# Replacements in an antibody Fv against a DUF4286 family protein

The target is a DUF4286 family protein from a Saprospiraceae bacterium: MISYNVSVTIDSEIEQEWVEWMKTIHIPDVMATGCFTEYRFYKLMKPEDEEGLTFIMQYKALTMEDYHRYSTDHAPALQQETHKRYKDRFVAFRTIMVEV

The starting Fv, numbered sequentially along each chain, is: VH: QVQLQQSDAELVKPGASVKISCKASGYTSKLGRIHWAKQKPEQGLEWIGYINTSSGNTKYNEKFKGKATLTADKSSSTAYMQLNSLTSEDSAVYFCKRESSYHWGQGTTLTVSS VL: DIQMTQSPASLSVSVGETVTITCRASENIFDDLAWYQQKQGKSPQLLVYARELLDDGVPSRFSGSGSGTQYSLKINSLQSEDFGSYYCQHSSPLSITFGGGTRLEIK

The predicted pose of the binder on its target:
């Protein structure tokens, strides 16, 4: 089992719109690729004095091959849609984990 | 869209201190984390550190600890970098960037001249 | 800490040629790589983010590629306005790392 994790830090002013878009558009589009079997969507609990809001998406893939297919065939278009919509309001960081 | 405005170029003497500013323009009231970078003439870019403009928490590249001090004024949406004990090695252009953006500011040129 | 090694350090080419600049990371950076163009006396300008995505207004003769630890910027059919310096950048929650830069000069 592979966990593809995307951490996104956004401007706080767009939180409500960002969360709605993630739930109704972006996450469904990622899941529709067939590369992942489930997801979890979290808001990072952070000190009340920290600016920006960080969210973590975890997408579970059965194999590394499924993740590579996503990364090669689907990720560029999906990332471009995020940049087009939220230009200058977000930065993303990615990690890959294997279930032990 | 939020644009960063950096303070004007500075000409200063060795041993002095200087404070460079980075301010958001437009309607955004929060900066988030602000990153700073240095570029000496005809050389590459070096990351200096960041400040969380809400909490005041900082992280520095080890090379710049003691040289640079990052601060912020939350009420004016302005981040600052102070450089102390200036030498000719500090002559450079200094850039700032919001963490939530890929775009760097226009830069502030610092010239340290005897 | 992640190290970024950019090559070549300089390149002398003619208008119309195709060039490739590379960045190698010391560990997998999962496509979190941007490319910047810098003209003399100007700030770095974003060309490419997330490995291959072009910023608005960037000509299609620029393209990014790569995966894992090795990434490239390609400029097809080089134009006179493309001369200058190029930098790769990796960002993490803890720091920003730049490649050493590539000066692209007219032959």
């Amino acid at each position: 089992m592979i966990s593809y994790n995307v951490s996104v830090t956004i401007d706080s002013e767009i939180e409500q719109e960002w969360v709605e878009w993630m739930k109704t558009i972006h996450i469904p589009d990622v899941m529709a690729t067939g590369c992942f079997t489930e997801y979890r969507f979290y808001k990072l609990m952070k000190p009340e004095d920290e600016e920006g809001l960080t969210f973590i998406m975890q997408y579970k893939a059965l194999t590394m091959e499924d993740y590579h297919r996503y990364s090669t065939d689907h990720a560029p278009a999906l990332q471009q849609e995020t940049h087009k919509r939220y230009k200058d309001r977000f930065v993303a960081f990615r990690t890959i984990m294997v279930e032990v | 869209q939020v644009q960063l405005q950096q303070s004007d170029a500075e000409l200063v003497k060795p041993g002095a201190s200087v404070k460079i500013s980075c301010k958001a323009s437009g309607y955004t009231s929060k900066l988030g984390r602000i990153h700073w970078a240095k570029q000496k003439p005809e050389q590459g870019l070096e990351w200096i550190g960041y400040i969380n403009t809400s909490s005041g928490n900082t992280k520095y590249n080890e090379k710049f600890k003691g040289k640079a001090t990052l601060t912020a004024d939350k009420s004016s949406s302005t981040a600052y970098m102070q450089l102390n004990s200036l030498t000719s090695e500090d002559s450079a252009v200094y850039f700032c960037k919001r963490e939530s953006s890929y775009h760097w500011g226009q830069g502030t040129t610092l010239t340290v001249s005897s | 800490d992640i190290q970024m090694t950019q090559s070549p350090a300089s390149l002398s080419v003619s208008v119309g040629e195709t060039v490739t600049i590379t960045c190698r990371a010391s560990e997998n950076i999962f496509d979190d790589l941007a490319w910047y163009q810098q003209k003399q006396g100007k700030s770095p300008q974003l060309l490419v983010y997330a490995r291959e995505l072009l910023d608005d207004g960037v000509p299609s003769r620029f393209s990014g590629s790569g995966s894992g630890t090795q990434y490239s910027l390609k400029i097809n059919s080089l134009q006179s306005e493309d001369f200058g310096s190029y930098y790769c950048q990796h960002s993490s929650p803890l720091s920003i790392t730049f490649g050493g830069g590539t000066r692209l000069e007219i032959k």

Every structure and binding outcome here is a computed prediction, and none comes from measurement.

1. Heavy T28K+S54G replaces a threonine that grazes target E13 and a serine resting against target E51. If these replacements were made, binding would probably improve, and the variant becomes the working design. Heavy K28 has no steady partner and G54 only brushes the target, but heavy N52 gains a hydrogen bond to the target E51 backbone, and heavy S55 to target E50. Glycine may let its neighbors settle against this acidic loop.

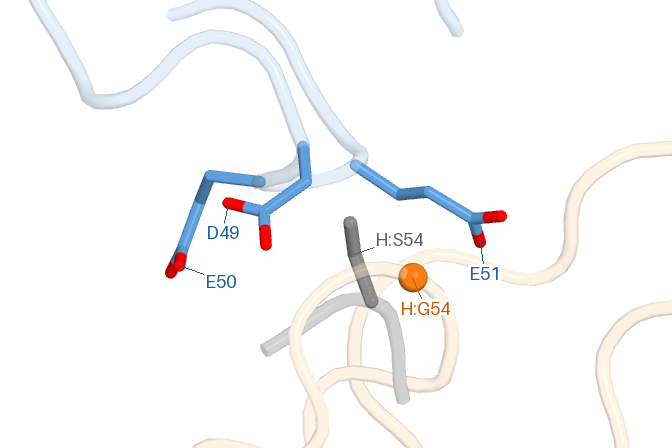
Heavy S54G near target D49, E50 and E51, with the old side chain gray, the new residue orange and target residues blue. Dashes in these pictures mark polar contacts in a single prediction; the text counts only contacts that most of the models share.

2. Heavy S100T+Y102L alters CDR-H3, where the serine hydrogen-bonds to target D11 and the backbone of R89 and F90, and the tyrosine touches target H83. Introducing the pair is predicted to raise binding greatly, and both are kept. Heavy T100 retains the bond to target D11 and adds packing against T9 and I10, plausibly through its extra methyl group. Heavy L102 meets target K87, while its backbone and heavy H103 hydrogen-bond to target D88. Either replacement could account for the gain.

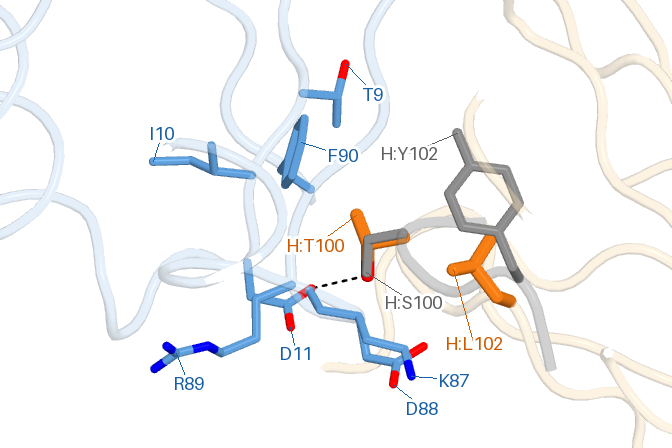
Heavy S100T+Y102L among target T9 to D11 and K87 to F90.

3. Heavy K30E + light L53H changes a lysine lying against target E51 and a leucine touching target Q80 and H83. The predicted binding verdict is unfavorable, so the working design stands. Light H53 hydrogen-bonds to target Q79 and the P76 backbone. Heavy E30 bonds to target S12 but brings negative charge close to E51, and that repulsion may outweigh the new bonds.

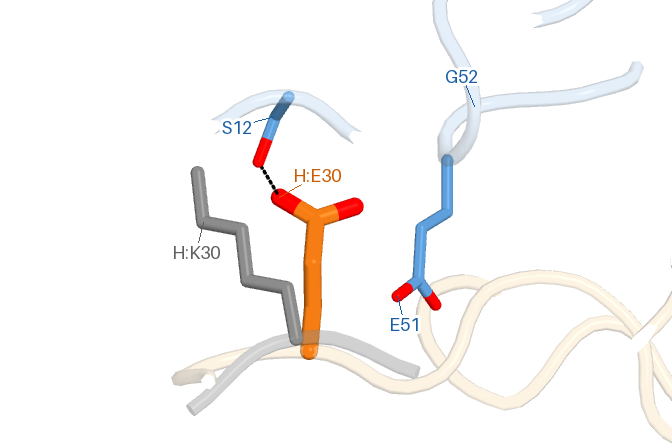
Heavy K30E beside target S12, E51 and G52.

4. Heavy T53I+G54N replaces a threonine hydrogen-bonded to target E51 and the glycine skimming target D49 and E51. The computed effect on binding is strongly negative, and the variant is dropped. Heavy I53 loses steady contact, heavy N54 presses on target E51, and the pose shifts. The backbones of heavy L31 and G32 no longer hydrogen-bond to target E51, suggesting that the added bulk unseats this loop.

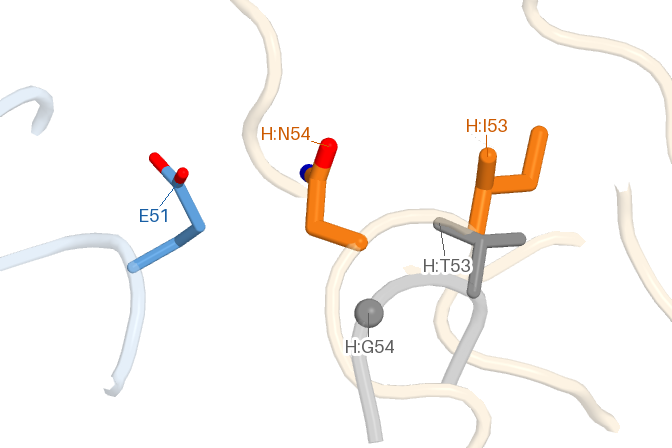
Heavy T53I+G54N near target E51, with the old binder laid onto the new pose.

5. Heavy R33L + light Y49F changes an arginine grazing target E50 and a framework tyrosine lying against target H83 and K87. Adding these should make binding weaker, so neither is kept. Heavy L33 only brushes target E51, and light F49 retains just target H83. Heavy L31, G32 and T53 lose their hydrogen bonds to target E51, a plausible cost that cannot be assigned to either replacement alone.

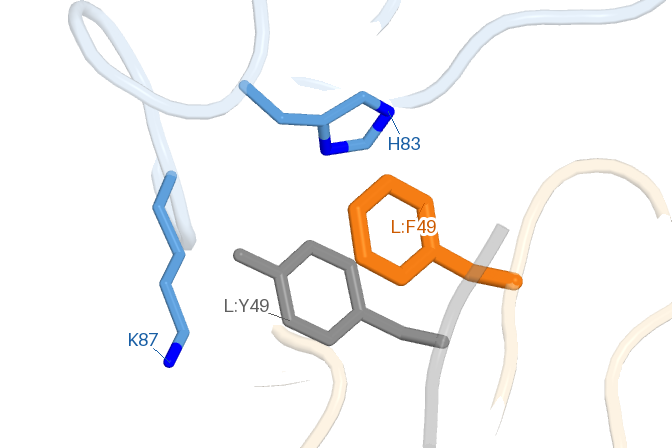
Light Y49F with target H83 and K87.

6. Heavy E99D + light R51I shortens a glutamate resting on target V91 and removes an arginine just within reach of target P76. If this change were made, binding would probably be compromised, and it is set aside. Heavy D99 only skims target T9 and V91, and light I51 has no steady partner. Light D31 meanwhile gains a salt bridge to target R94, so the contacts do not clearly explain the decline.

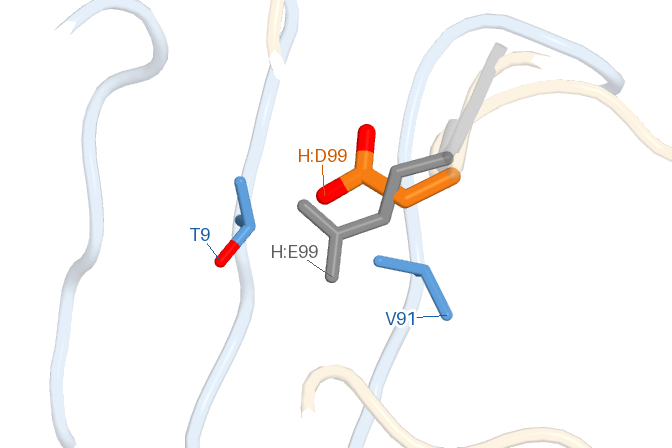
Heavy E99D near target T9 and V91.

7. Heavy S101T + light D32K replaces a serine brushing target D88 and an aspartate salt-bridged to target R94. Introducing them is expected to lower binding sharply, and the working design stays. Heavy T101 packs against target D88 and light K32 against target F93, but the salt bridge disappears, as do heavy-chain hydrogen bonds to target E51. A positive side chain probably suits the target arginine poorly.

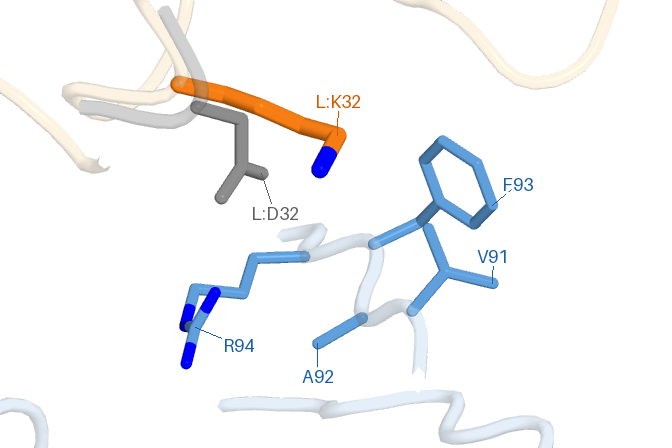
Light D32K alongside target V91 to R94.

8. Heavy E99R + light P93Y enlarges residues that touch target V91 and F93, respectively. The modelled binding verdict is strongly unfavorable, and both are discarded. Each new side chain contacts target F93, and heavy R99 still reaches target V91, yet heavy K30, L31 and G32 let go of target E51. Extra bulk against the strand may pull CDR-H1 off the acidic loop.

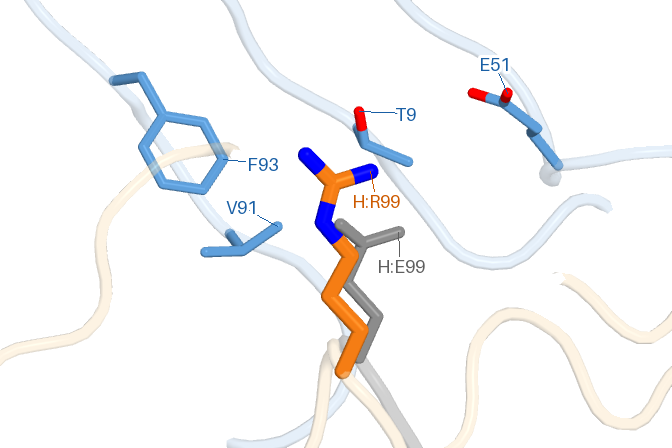
Heavy E99R with target T9, E51, V91 and F93.

9. Heavy T53D + light D32P changes a hydrogen-bond partner of target E51 and the salt-bridge partner of target R94. The predicted effect on binding is negative, so neither is carried forward. The new residues merely graze those partners, and heavy L31 and G32 lose their bonds to target E51. Proline cannot pair with arginine's charge, and aspartate may repel the acidic loop, so both could contribute.

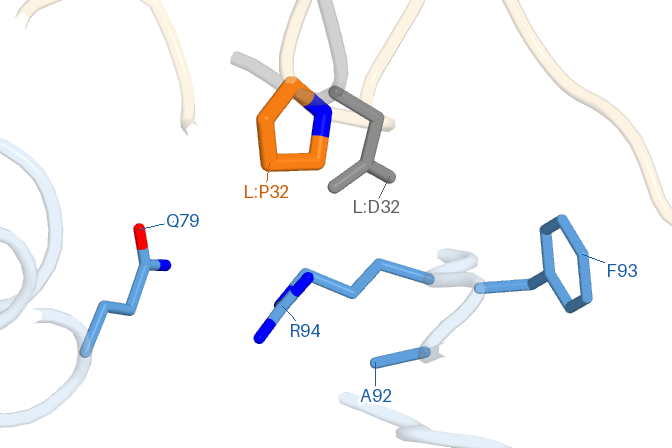
Light D32P near target Q79, A92, F93 and R94.

10. Heavy G54Y + light P93V replaces the glycine beside target D49 and E51 and the proline resting on target F93. Adding this pair should make binding much weaker, and it is dropped. Heavy Y54 lies against target E50 and E51, and light V93 keeps target F93, but heavy K30, L31 and G32 lose target E51. Crowding at the loop is a plausible cause, though proline's rigidity may also matter.

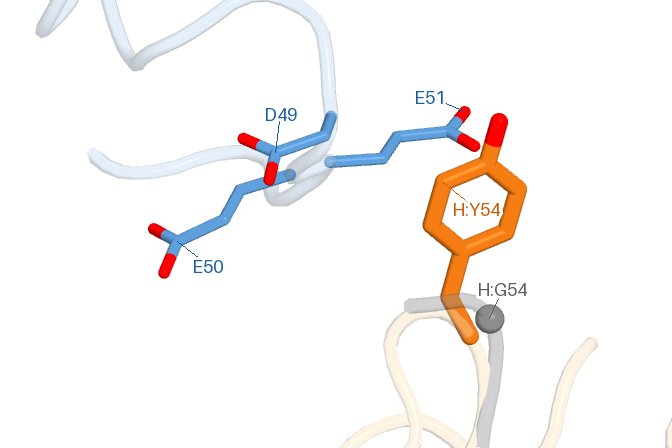
Heavy G54Y beside target D49, E50 and E51.

11. Heavy R33N + light F30D changes the arginine grazing target E50 and a phenylalanine spanning target R94, T95 and I96. If these replacements were made, binding would probably be little changed, and the working design is retained. Heavy N33 has no steady contact, and light D30 touches only target R94. Gains elsewhere, including a salt bridge from light D56 to target K87, may offset the lost packing.

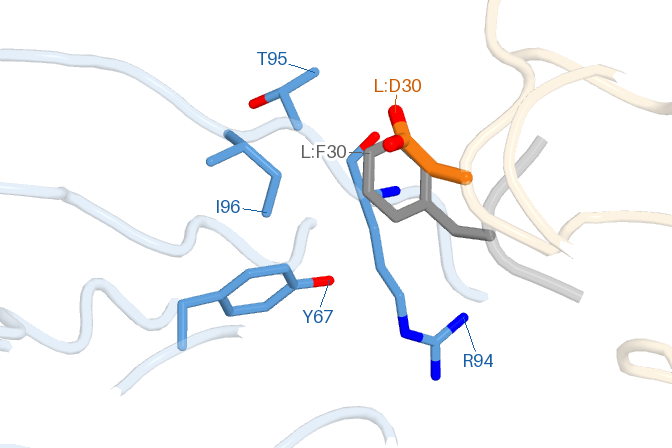
Light F30D with target Y67 and R94 to I96.

12. Heavy T100I + light D55T replaces the threonine bonded to target D11 and the R89 backbone, and an aspartate salt-bridged to target K87. Introducing both is predicted to lower binding greatly, so they are discarded. Heavy I100 keeps most of the packing but loses the hydrogen bonds, light T55 has no steady partner, and heavy R98 loses its salt bridge to target D11. Packing apparently cannot substitute for this polar network.

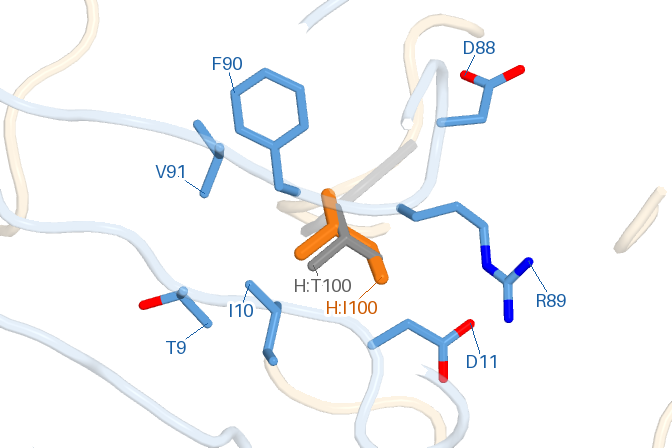
Heavy T100I among target T9 to D11 and D88 to V91.

13. Light D32E+S92T alters the aspartate paired with target R94 and a serine touching target F93. The predicted binding verdict is favorable, and this becomes the working design. Light E32 keeps the salt bridge and adds a hydrogen bond to target H83, while light T92 stays on target F93. Light E52 now bonds to target Q80, and the light F30 backbone to target Q79. Glutamate's longer reach may link strand and helix, although the threonine could also help.

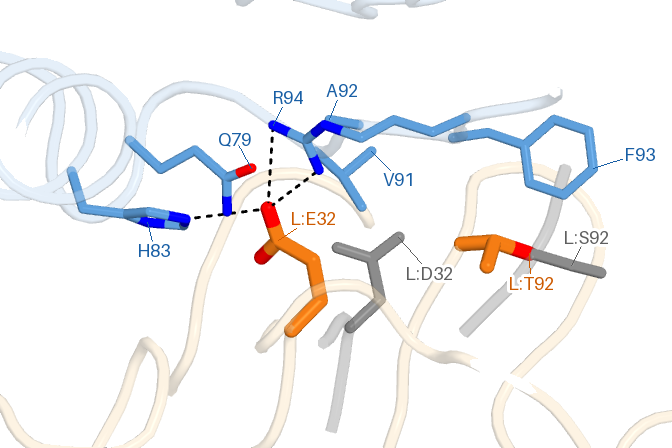
Light D32E+S92T with target Q79, H83 and V91 to R94.

14. Heavy T53V+S101A removes hydroxyl groups from the threonine bonded to target E51 and the serine brushing target D88. The computed effect on binding is roughly neutral, and the working design stands. Both new residues touch those partners lightly, and heavy L31 and G32 keep their bonds to target E51. The threonine's hydrogen bond thus seems dispensable when its shape is preserved.

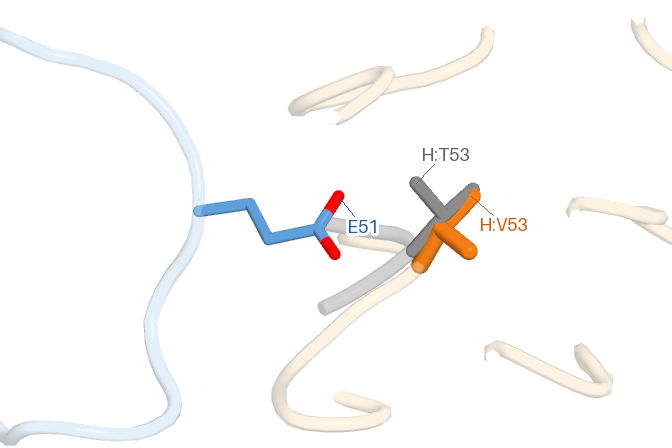
Heavy T53V next to target E51.

15. Heavy H103R + light R51V replaces a histidine hydrogen-bonded to target D88 and an arginine skimming target P76 and Q80. Adding them should make binding scarcely different, and they are not adopted. Light V51 has no steady contact. Heavy R103 forms a salt bridge with target D88 but approaches the positive K87 beside it, so attraction and repulsion may cancel.

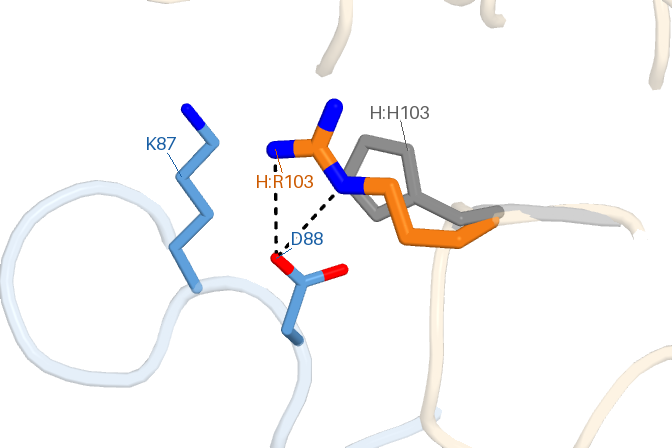
Heavy H103R near target K87 and D88.

The best design, variant 13, carries heavy T28K+S54G+S100T+Y102L and light D32E+S92T. Its interface is modelled with confidence, and it is predicted to bind far better than the start: VH: QVQLQQSDAELVKPGASVKISCKASGYKSKLGRIHWAKQKPEQGLEWIGYINTGSGNTKYNEKFKGKATLTADKSSSTAYMQLNSLTSEDSAVYFCKRETSLHWGQGTTLTVSS VL: DIQMTQSPASLSVSVGETVTITCRASENIFDELAWYQQKQGKSPQLLVYARELLDDGVPSRFSGSGSGTQYSLKINSLQSEDFGSYYCQHSTPLSITFGGGTRLEIK

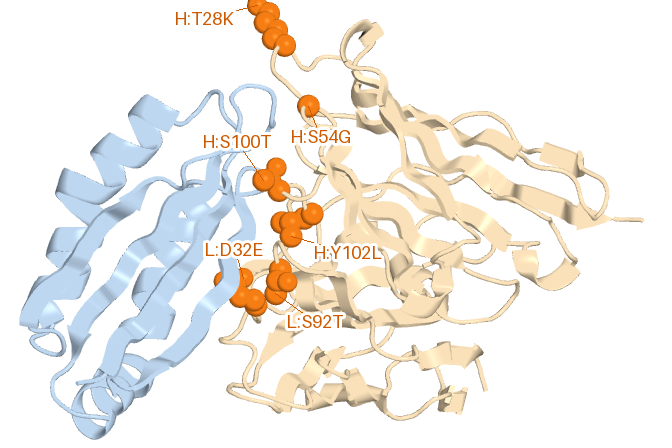
The final complex, with the target pale blue, the binder pale orange and side chains that differ from the start as orange spheres.

Against this target, the predictions favor compact residues at the acidic loop from D49 to E51: glycine at heavy 54 and threonine or valine at heavy 53. Every variant that loses the backbone bonds from heavy L31 and G32 to target E51 fares worse. In CDR-H3, they favor heavy T100, which both packs and hydrogen-bonds at target D11, together with heavy L102 against target K87 and D88.

On the light chain, the favored design offers E32 to target H83 and R94, D55 and Y49 to target K87, and the compact T92 and P93 to target F93. The predictions discourage bulk at heavy 54, acids at heavy 30 or 53, and loss of the heavy 100 hydroxyl or the acids at light 32 and 55. They also favor leaving heavy E99 and light P93 alone. Because the replacements come in pairs, each single-position preference remains an inference.